Designing a minibinder for an Ivy family lysozyme inhibitor

The target is an Ivy family c-type lysozyme inhibitor from Enterobacteriaceae.

Target sequence: KEYLVGNLCKPHDCGNNFLIVAFSADKSQAWGVRVEVGDRPEAVDHPKKYAKYQWLGKPDEDMKALLKQQFENNPDWK

Starting binder: NKVIFLGASDNPIPITLDGDELPQTLQFKDKKAAEDFVKNFPSELGEEEDKKDGKRKKKIIFEADDGTTVTLTFELNEDGKTATITETTN

Predicted structure:
Amino acid sequence: KEYLVGNLCKPHDCGNNFLIVAFSADKSQAWGVRVEVGDRPEAVDHPKKYAKYQWLGKPDEDMKALLKQQFENNPDWK
Amino acid sequence: NKVIFLGASDNPIPITLDGDELPQTLQFKDKKAAEDFVKNFPSELGEEEDKKDGKRKKKIIFEADDGTTVTLTFELNEDGKTATITETTN
């Protein structure tokens, strides 16, 4: 299926505060994930361990995987 | 699945989280793409704000899994090729 995907982040804090939004191709449905990495020294080298996820629009497991793919491809997401 | 990135696919769009809004511009390849994205949402998704020249603004309201409400607002800019996107939470 085709999805329209947007990547958003907090100015000056894009690595620790970002949002992925996906729309169905006809834009009748939307899902997202808002990701926030805790503000602590340990998170600098291990952001994945201290990340909090807000799942938007009740994505199913396949949609969650699509959304995570947008940022988990980065080797710094460890 | 086939993913089509909105606007310039590698340009992050800033989000204002705590009420300090910084406008962010989503750049589309042409005017038709921008108009199609902002103006041609099905009515069942989100809310529209009428303006004198038609639909220029779309709100997408999400209920997050933790019970908070997250709203994305897309507004077509005067140049017709960009949209301003803001995020709010409560």
């Amino acid at each position: 299926k085709e999805y329209l995907v947007g990547n958003l982040c907090k100015p000056h804090d894009c690595g620790n505060n970002f949002l992925i939004v996906a729309f169905s191709a006809d834009k009748s449905q939307a899902w997202g994930v808002r990701v926030e990495v805790g503000d602590r020294p340990e998170a600098v080298d291990h952001p994945k361990k201290y990340a909090k996820y807000q799942w938007l629009g009740k994505p199913d497991e396949d949609m969650k995987a699509l959304l995570k793919q947008q940022f988990e491809n980065n080797p710094d997401w460890k | 699945n086939k993913v089509i990135f909105l606007g310039a696919s590698d340009n992050p769009i800033p989000i204002t989280l705590d009420g300090d809004e910084l406008p962010q511009t989503l750049q589309f390849k042409d005017k038709k793409a921008a108009e199609d994205f902002v103006k041609n949402f099905p009515s069942e998704l989100g809310e529209e704000e009428d303006k004198k020249d038609g639909k220029r603004k779309k709100k997408i309201i999400f209920e997050a899994d933790d019970g908070t409400t997250v709203t994305l607002t897309f507004e077509l800019n005067e140049d017709g090729k960009t949209a301003t996107i803001t995020e709010t939470t409560n």

Every structure and binding outcome here is a computed prediction, not a measurement.

1. The binder's helix residue F37 rests against target K27, and its loop residue D65 hydrogen-bonds to the backbone of target W55. What happens to binding with F37->T and D65->G? It probably deteriorates sharply. No reliable pose emerges, and the mutations' effects cannot be separated. The starting design remains the current lead.

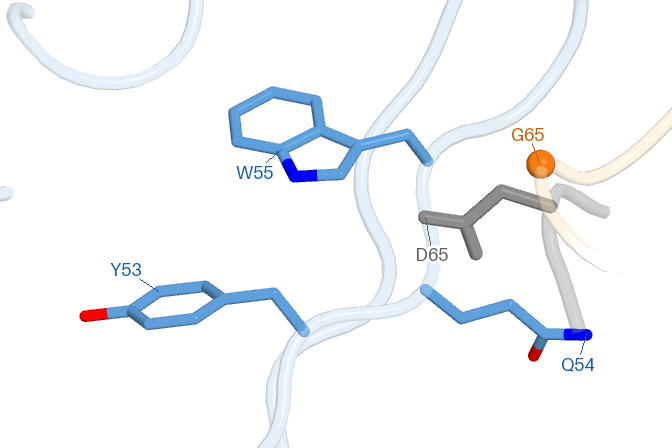
D65->G near target Y53, Q54 and W55, with the old side chain gray, the new one orange and target residues blue. The close-ups each come from a single predicted structure, whose polar contacts are dashed; the text goes by what most predictions agree on, which may be fewer bonds.

2. Binder P23, in the third strand, has no lasting target contact. Should P23->Q be avoided? No, it boosts predicted binding, and this design becomes the current lead. Q23 forms a backbone hydrogen bond with target C9 and touches target P11, while binder L22 settles against target C9, K10 and N17. Glutamine has the backbone NH that proline lacks, which may help the strand pair with the target.

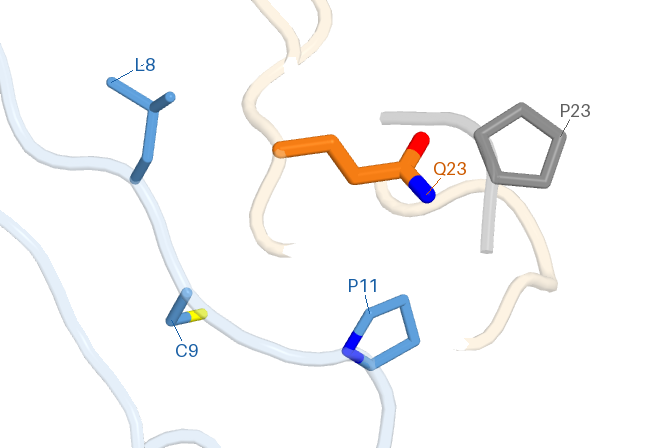
P23->Q near target L8, C9 and P11, with the old binder laid onto the new pose.

3. Binder D65 still bonds to target W55, and L72, in the fifth strand, lies against target L19 and V21. What do D65->Q and L72->R do to affinity? They are predicted to reduce it greatly, leaving no credible pose. Placing a charge against hydrophobic residues is a plausible cause, though it is not tested alone.

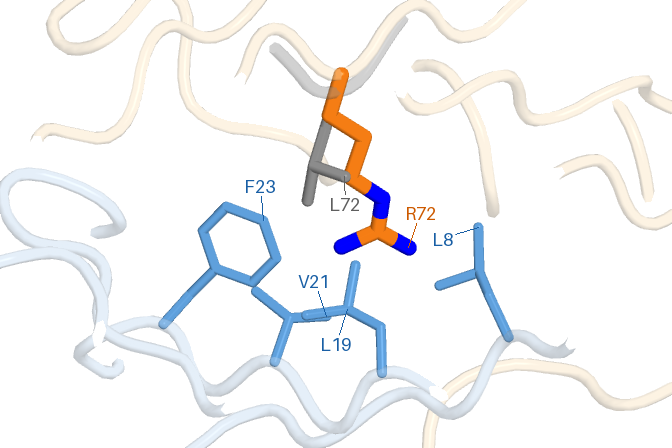
L72->R near target L8, L19, V21 and F23.

4. The binder's terminal N1 touches target Y3 and hydrogen-bonds to target K1, while its helix residue N40 grazes target K27. Should N1->Q with N40->D be considered a gain-of-binding variant? Yes, it gains predicted binding, and both mutations enter the current lead. Q1 keeps the Y3 contact without the hydrogen bond, and binder L22 reaches target L8. D40 stays peripheral, but its negative charge may attract the target lysine.

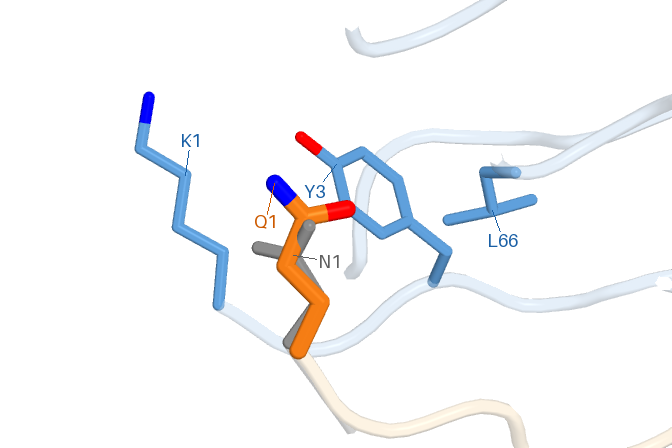
N1->Q near target K1, Y3 and L66.

5. In the binder's loops, L6 bonds to the backbone of target V5 and nestles against target V5, G6 and F23, while L45 covers target F23 and K27 through Q29. How does binding respond to L6->R and L45->M? It probably deteriorates. M45 keeps its predecessor's contacts and adds target A30, but R6 only brushes target L4, and the binder's first residues loosen. Arginine seems the likelier culprit, being poorly suited to this nonpolar site.

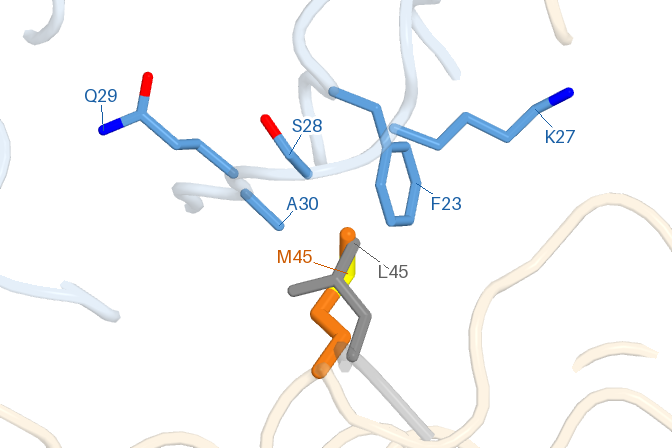
L45->M near target F23, K27, S28, Q29 and A30.

6. Binder D40 sits at the fringe of target K27. Should the reversion D40->N be avoided? Yes, predicted binding drops. N40 is just as peripheral, and contacts with target S28, Q54 and G57 disappear elsewhere. This isolates a benefit from the aspartate, perhaps electrostatic, and the current lead keeps it.

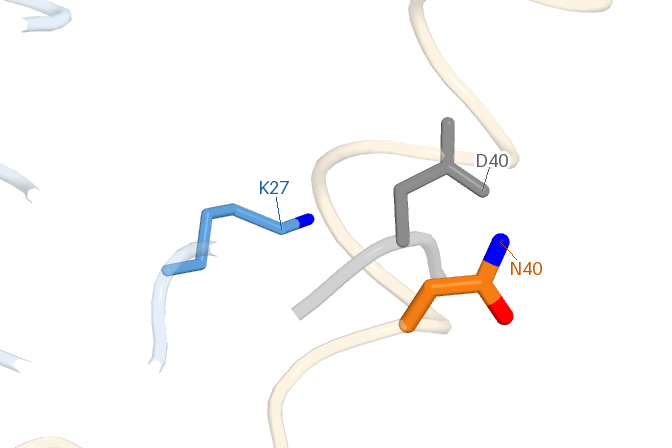
D40->N near target K27.

7. Binder E44, in a loop, makes no persistent target contact. What does E44->K do to affinity? It leaves predicted affinity about the same. K44 reaches target S28, but the contact apparently adds little, and the mutation is not kept.

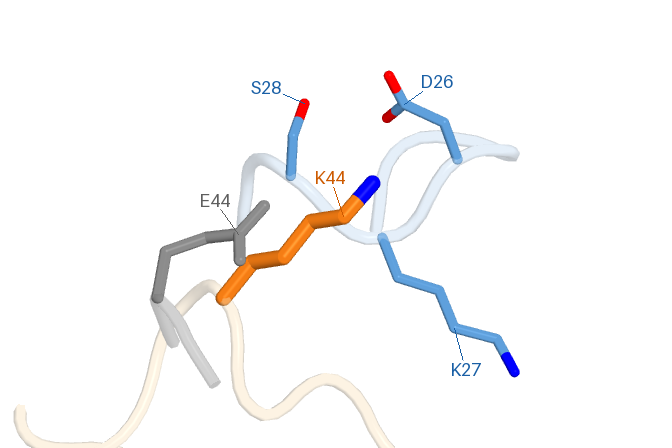
E44->K near target D26, K27 and S28.

8. Binder F74, in the fifth strand, meets target F23, while E87, in the sixth, touches target L19 and forms a salt bridge with target R34. Is F74->Y with E87->M a gain-of-binding variant? No, it loses predicted binding. Y74 only skims target V21 and F23, and M87 stays against L19 and R34 without the salt bridge. Tyrosine's hydroxyl may fit this hydrophobic surface poorly, but neither mutation is isolated.

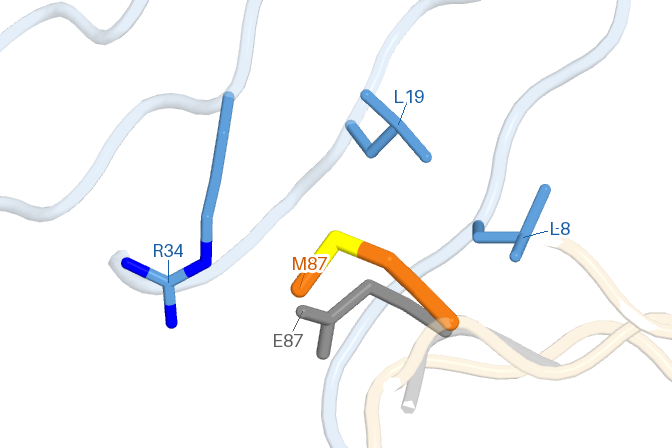
E87->M near target L8, L19 and R34.

9. The binder's loop residue L17 makes glancing contact with target P11. What happens to binding with L17->I? It probably stays level. I17 is equally marginal, so branching likely matters little here. The current lead is unchanged.

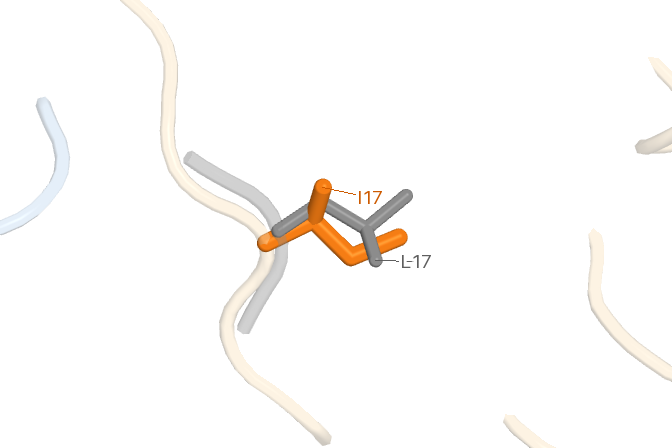
L17->I, with no target residue close enough to be drawn.

10. The binder's loop residue F41 leans on target F23 and K27, and A64, in the fourth strand, skims target Q54 through L56. Should F41->L with A64->G be avoided? Yes, predicted binding drops. L41 retains F23 but loses K27, while G64 remains marginal. Shorter reach at 41 or a more flexible strand at 64 could be responsible.

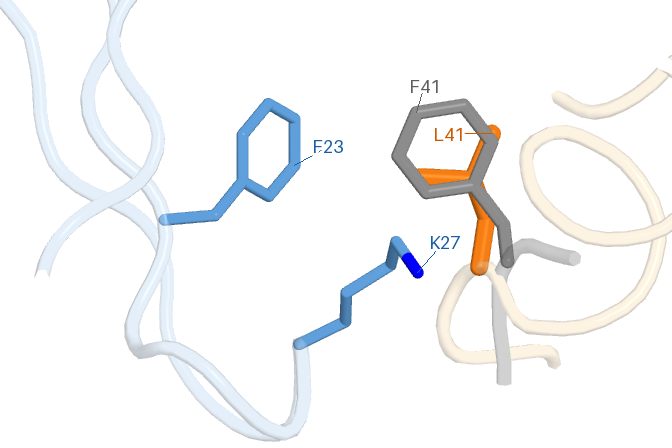
F41->L near target F23 and K27.

11. Binder D40 borders target K27, and binder L72 sits on target L19 and V21. What do D40->M and L72->K do to affinity? Predicted affinity falls steeply, and no dependable pose is found. As in design 3, a positive charge meets a hydrophobic patch, although losing the helpful aspartate may also contribute.

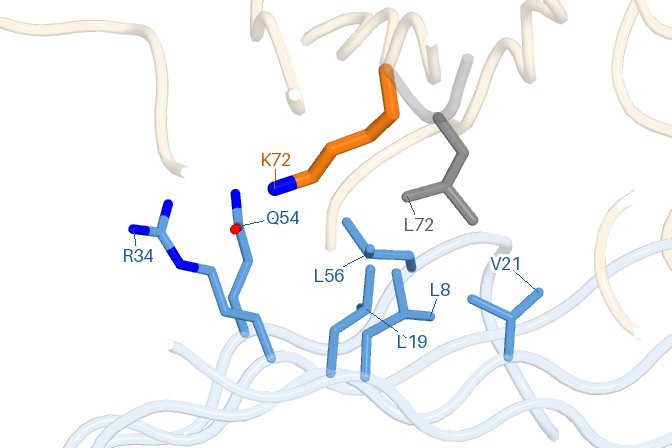
L72->K near target L8, L19, V21, R34, Q54 and L56.

12. In the binder's loops, D20 grazes target K10 and D65 bonds to target W55. Should D20->Q with D65->L count as a gain-of-binding variant? No, predicted binding is neutral, and neither is kept. Q20 stays marginal, L65 scarcely reaches W55, and nearby hydrogen bonds to target Q54 and G57 vanish. D65 thus seems replaceable, shifting suspicion toward F37->T and L72->R in designs 1 and 3.

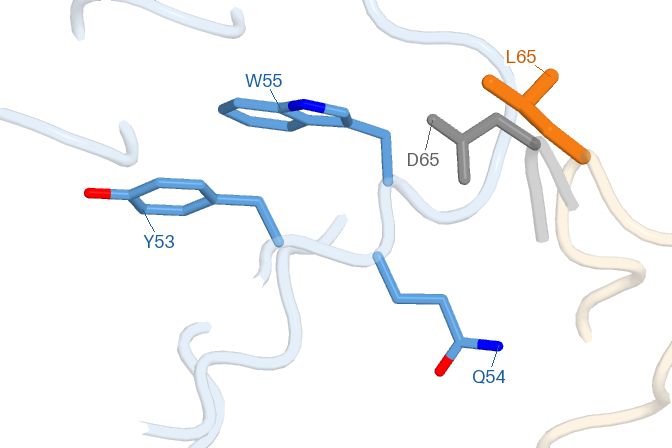
D65->L near target Y53, Q54 and W55.

13. Binder Q23 pairs with the backbone of target C9 and touches target P11. How does binding fare with Q23->T? It probably deteriorates severely. T23 makes the same contacts, so they do not explain the loss. A backbone NH alone appears insufficient here, and glutamine stays.

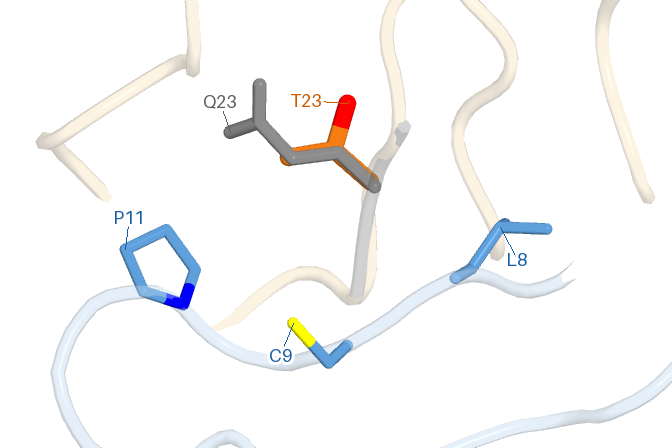
Q23->T near target L8, C9 and P11.

14. Binder E44 has no stable target contact, while its loop neighbor L45 covers target F23 and K27 through Q29. Should E44->L with L45->N be avoided? No, the pair boosts predicted binding and joins the current lead. L44 now lies against target S28 and Q29, and N45 leaves the interface. Moving the leucine along the loop may improve the fit, though neither mutation earns the credit alone.

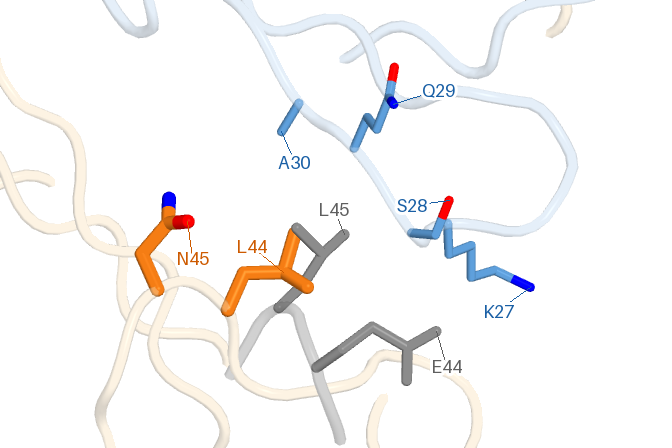
E44->L and L45->N near target K27, S28, Q29 and A30, with the old binder laid onto the new pose.

15. Binder K2, in the first strand, makes backbone hydrogen bonds with target K1 and Y3, and binder L17 brushes target P11. What do K2->N and L17->V do to affinity? They are expected to leave it alone, and are not carried forward. N2 keeps the bonds and touches target E2, while V17 remains marginal. Position 2 seems to work mainly through its backbone.

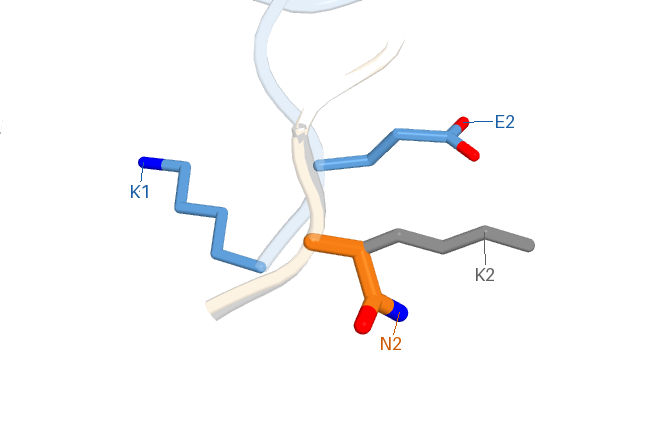
K2->N near target K1 and E2.

16. Binder Q24, in the third strand, hydrogen-bonds to the backbone of target N7 and touches target N7 and L8. Is Q24->M a gain-of-binding variant? No, predicted binding is neutral, so Q24 stays. M24 lies along target G6, N7 and L8, and the added packing may offset the lost hydrogen bond.

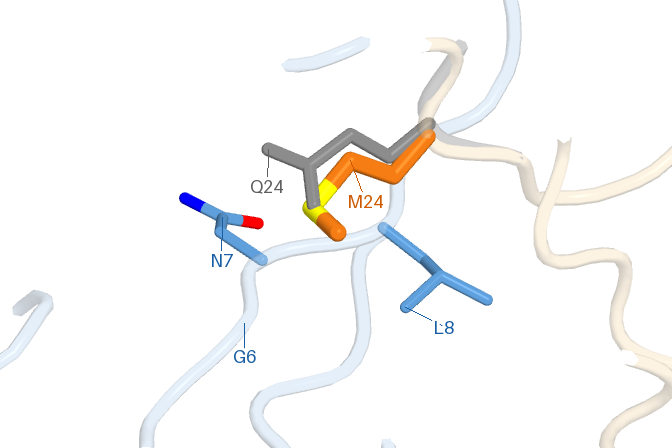
Q24->M near target G6, N7 and L8.

17. The binder's loop residue S43 has no regular target contact, while binder E87 touches target L19 and pairs with target R34. What happens to binding with S43->N and E87->L? It probably improves, making this design the current lead. N43 stays off the interface, and L87 keeps L19 but gives up R34. Elsewhere, binder Q1 reaches target L66, and binder L72 trades target L19 for F23. Leucine may suit this nonpolar patch, though it is not tested alone, and the salt bridge appears dispensable.

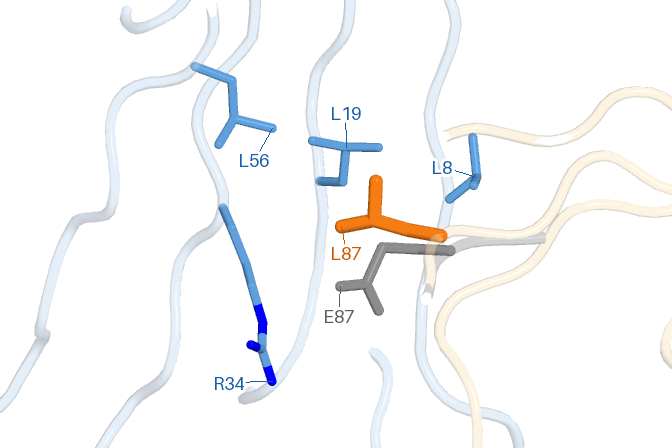
E87->L near target L8, L19, R34 and L56.

Design 17 is the best overall, with a confidently modelled interface and predicted binding far better than at the start. It carries N1->Q, P23->Q, N40->D, S43->N, E44->L, L45->N and E87->L.

Final binder: QKVIFLGASDNPIPITLDGDELQQTLQFKDKKAAEDFVKDFPNLNGEEEDKKDGKRKKKIIFEADDGTTVTLTFELNEDGKTATITLTTN

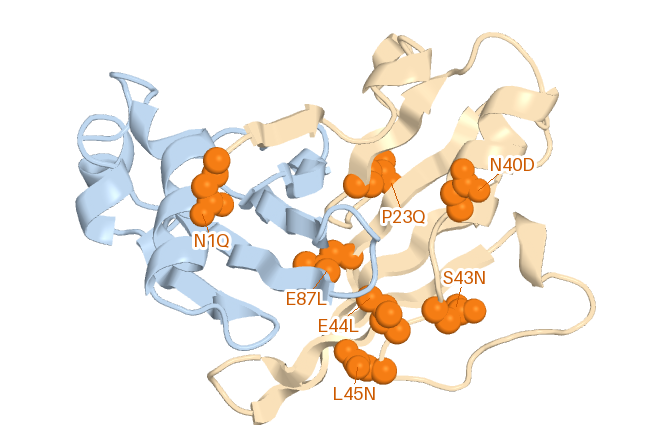
The final complex, with the target pale blue, the binder pale orange and side chains that differ from the start as orange spheres.

The predictions favor a binder that pairs backbones with the target and covers its hydrophobic sheet. Binder K2, I4 and L6 bond along target K1 through V5, and binder Q23 bonds to target C9, where glutamine is preferred over proline or threonine. Nonpolar side chains carry the packing: binder L6, F41, I60, L72 and F74 around target F23, binder F62 and V70 on target L56, and binder L22 and L87 on target L19. At the rim, the predictions favor aspartate at binder position 40 near target K27, and L44 together with N45 near target S28 and Q29.

Binder positions 2, 17, 20, 24 and 65 appear tolerant of the replacements tried. The predictions argue against threonine at 23 and asparagine at 40 and, with the caution that these come from paired mutations, against positive charges at 6 or 72 and against replacing the phenylalanines at 37, 41 and 74.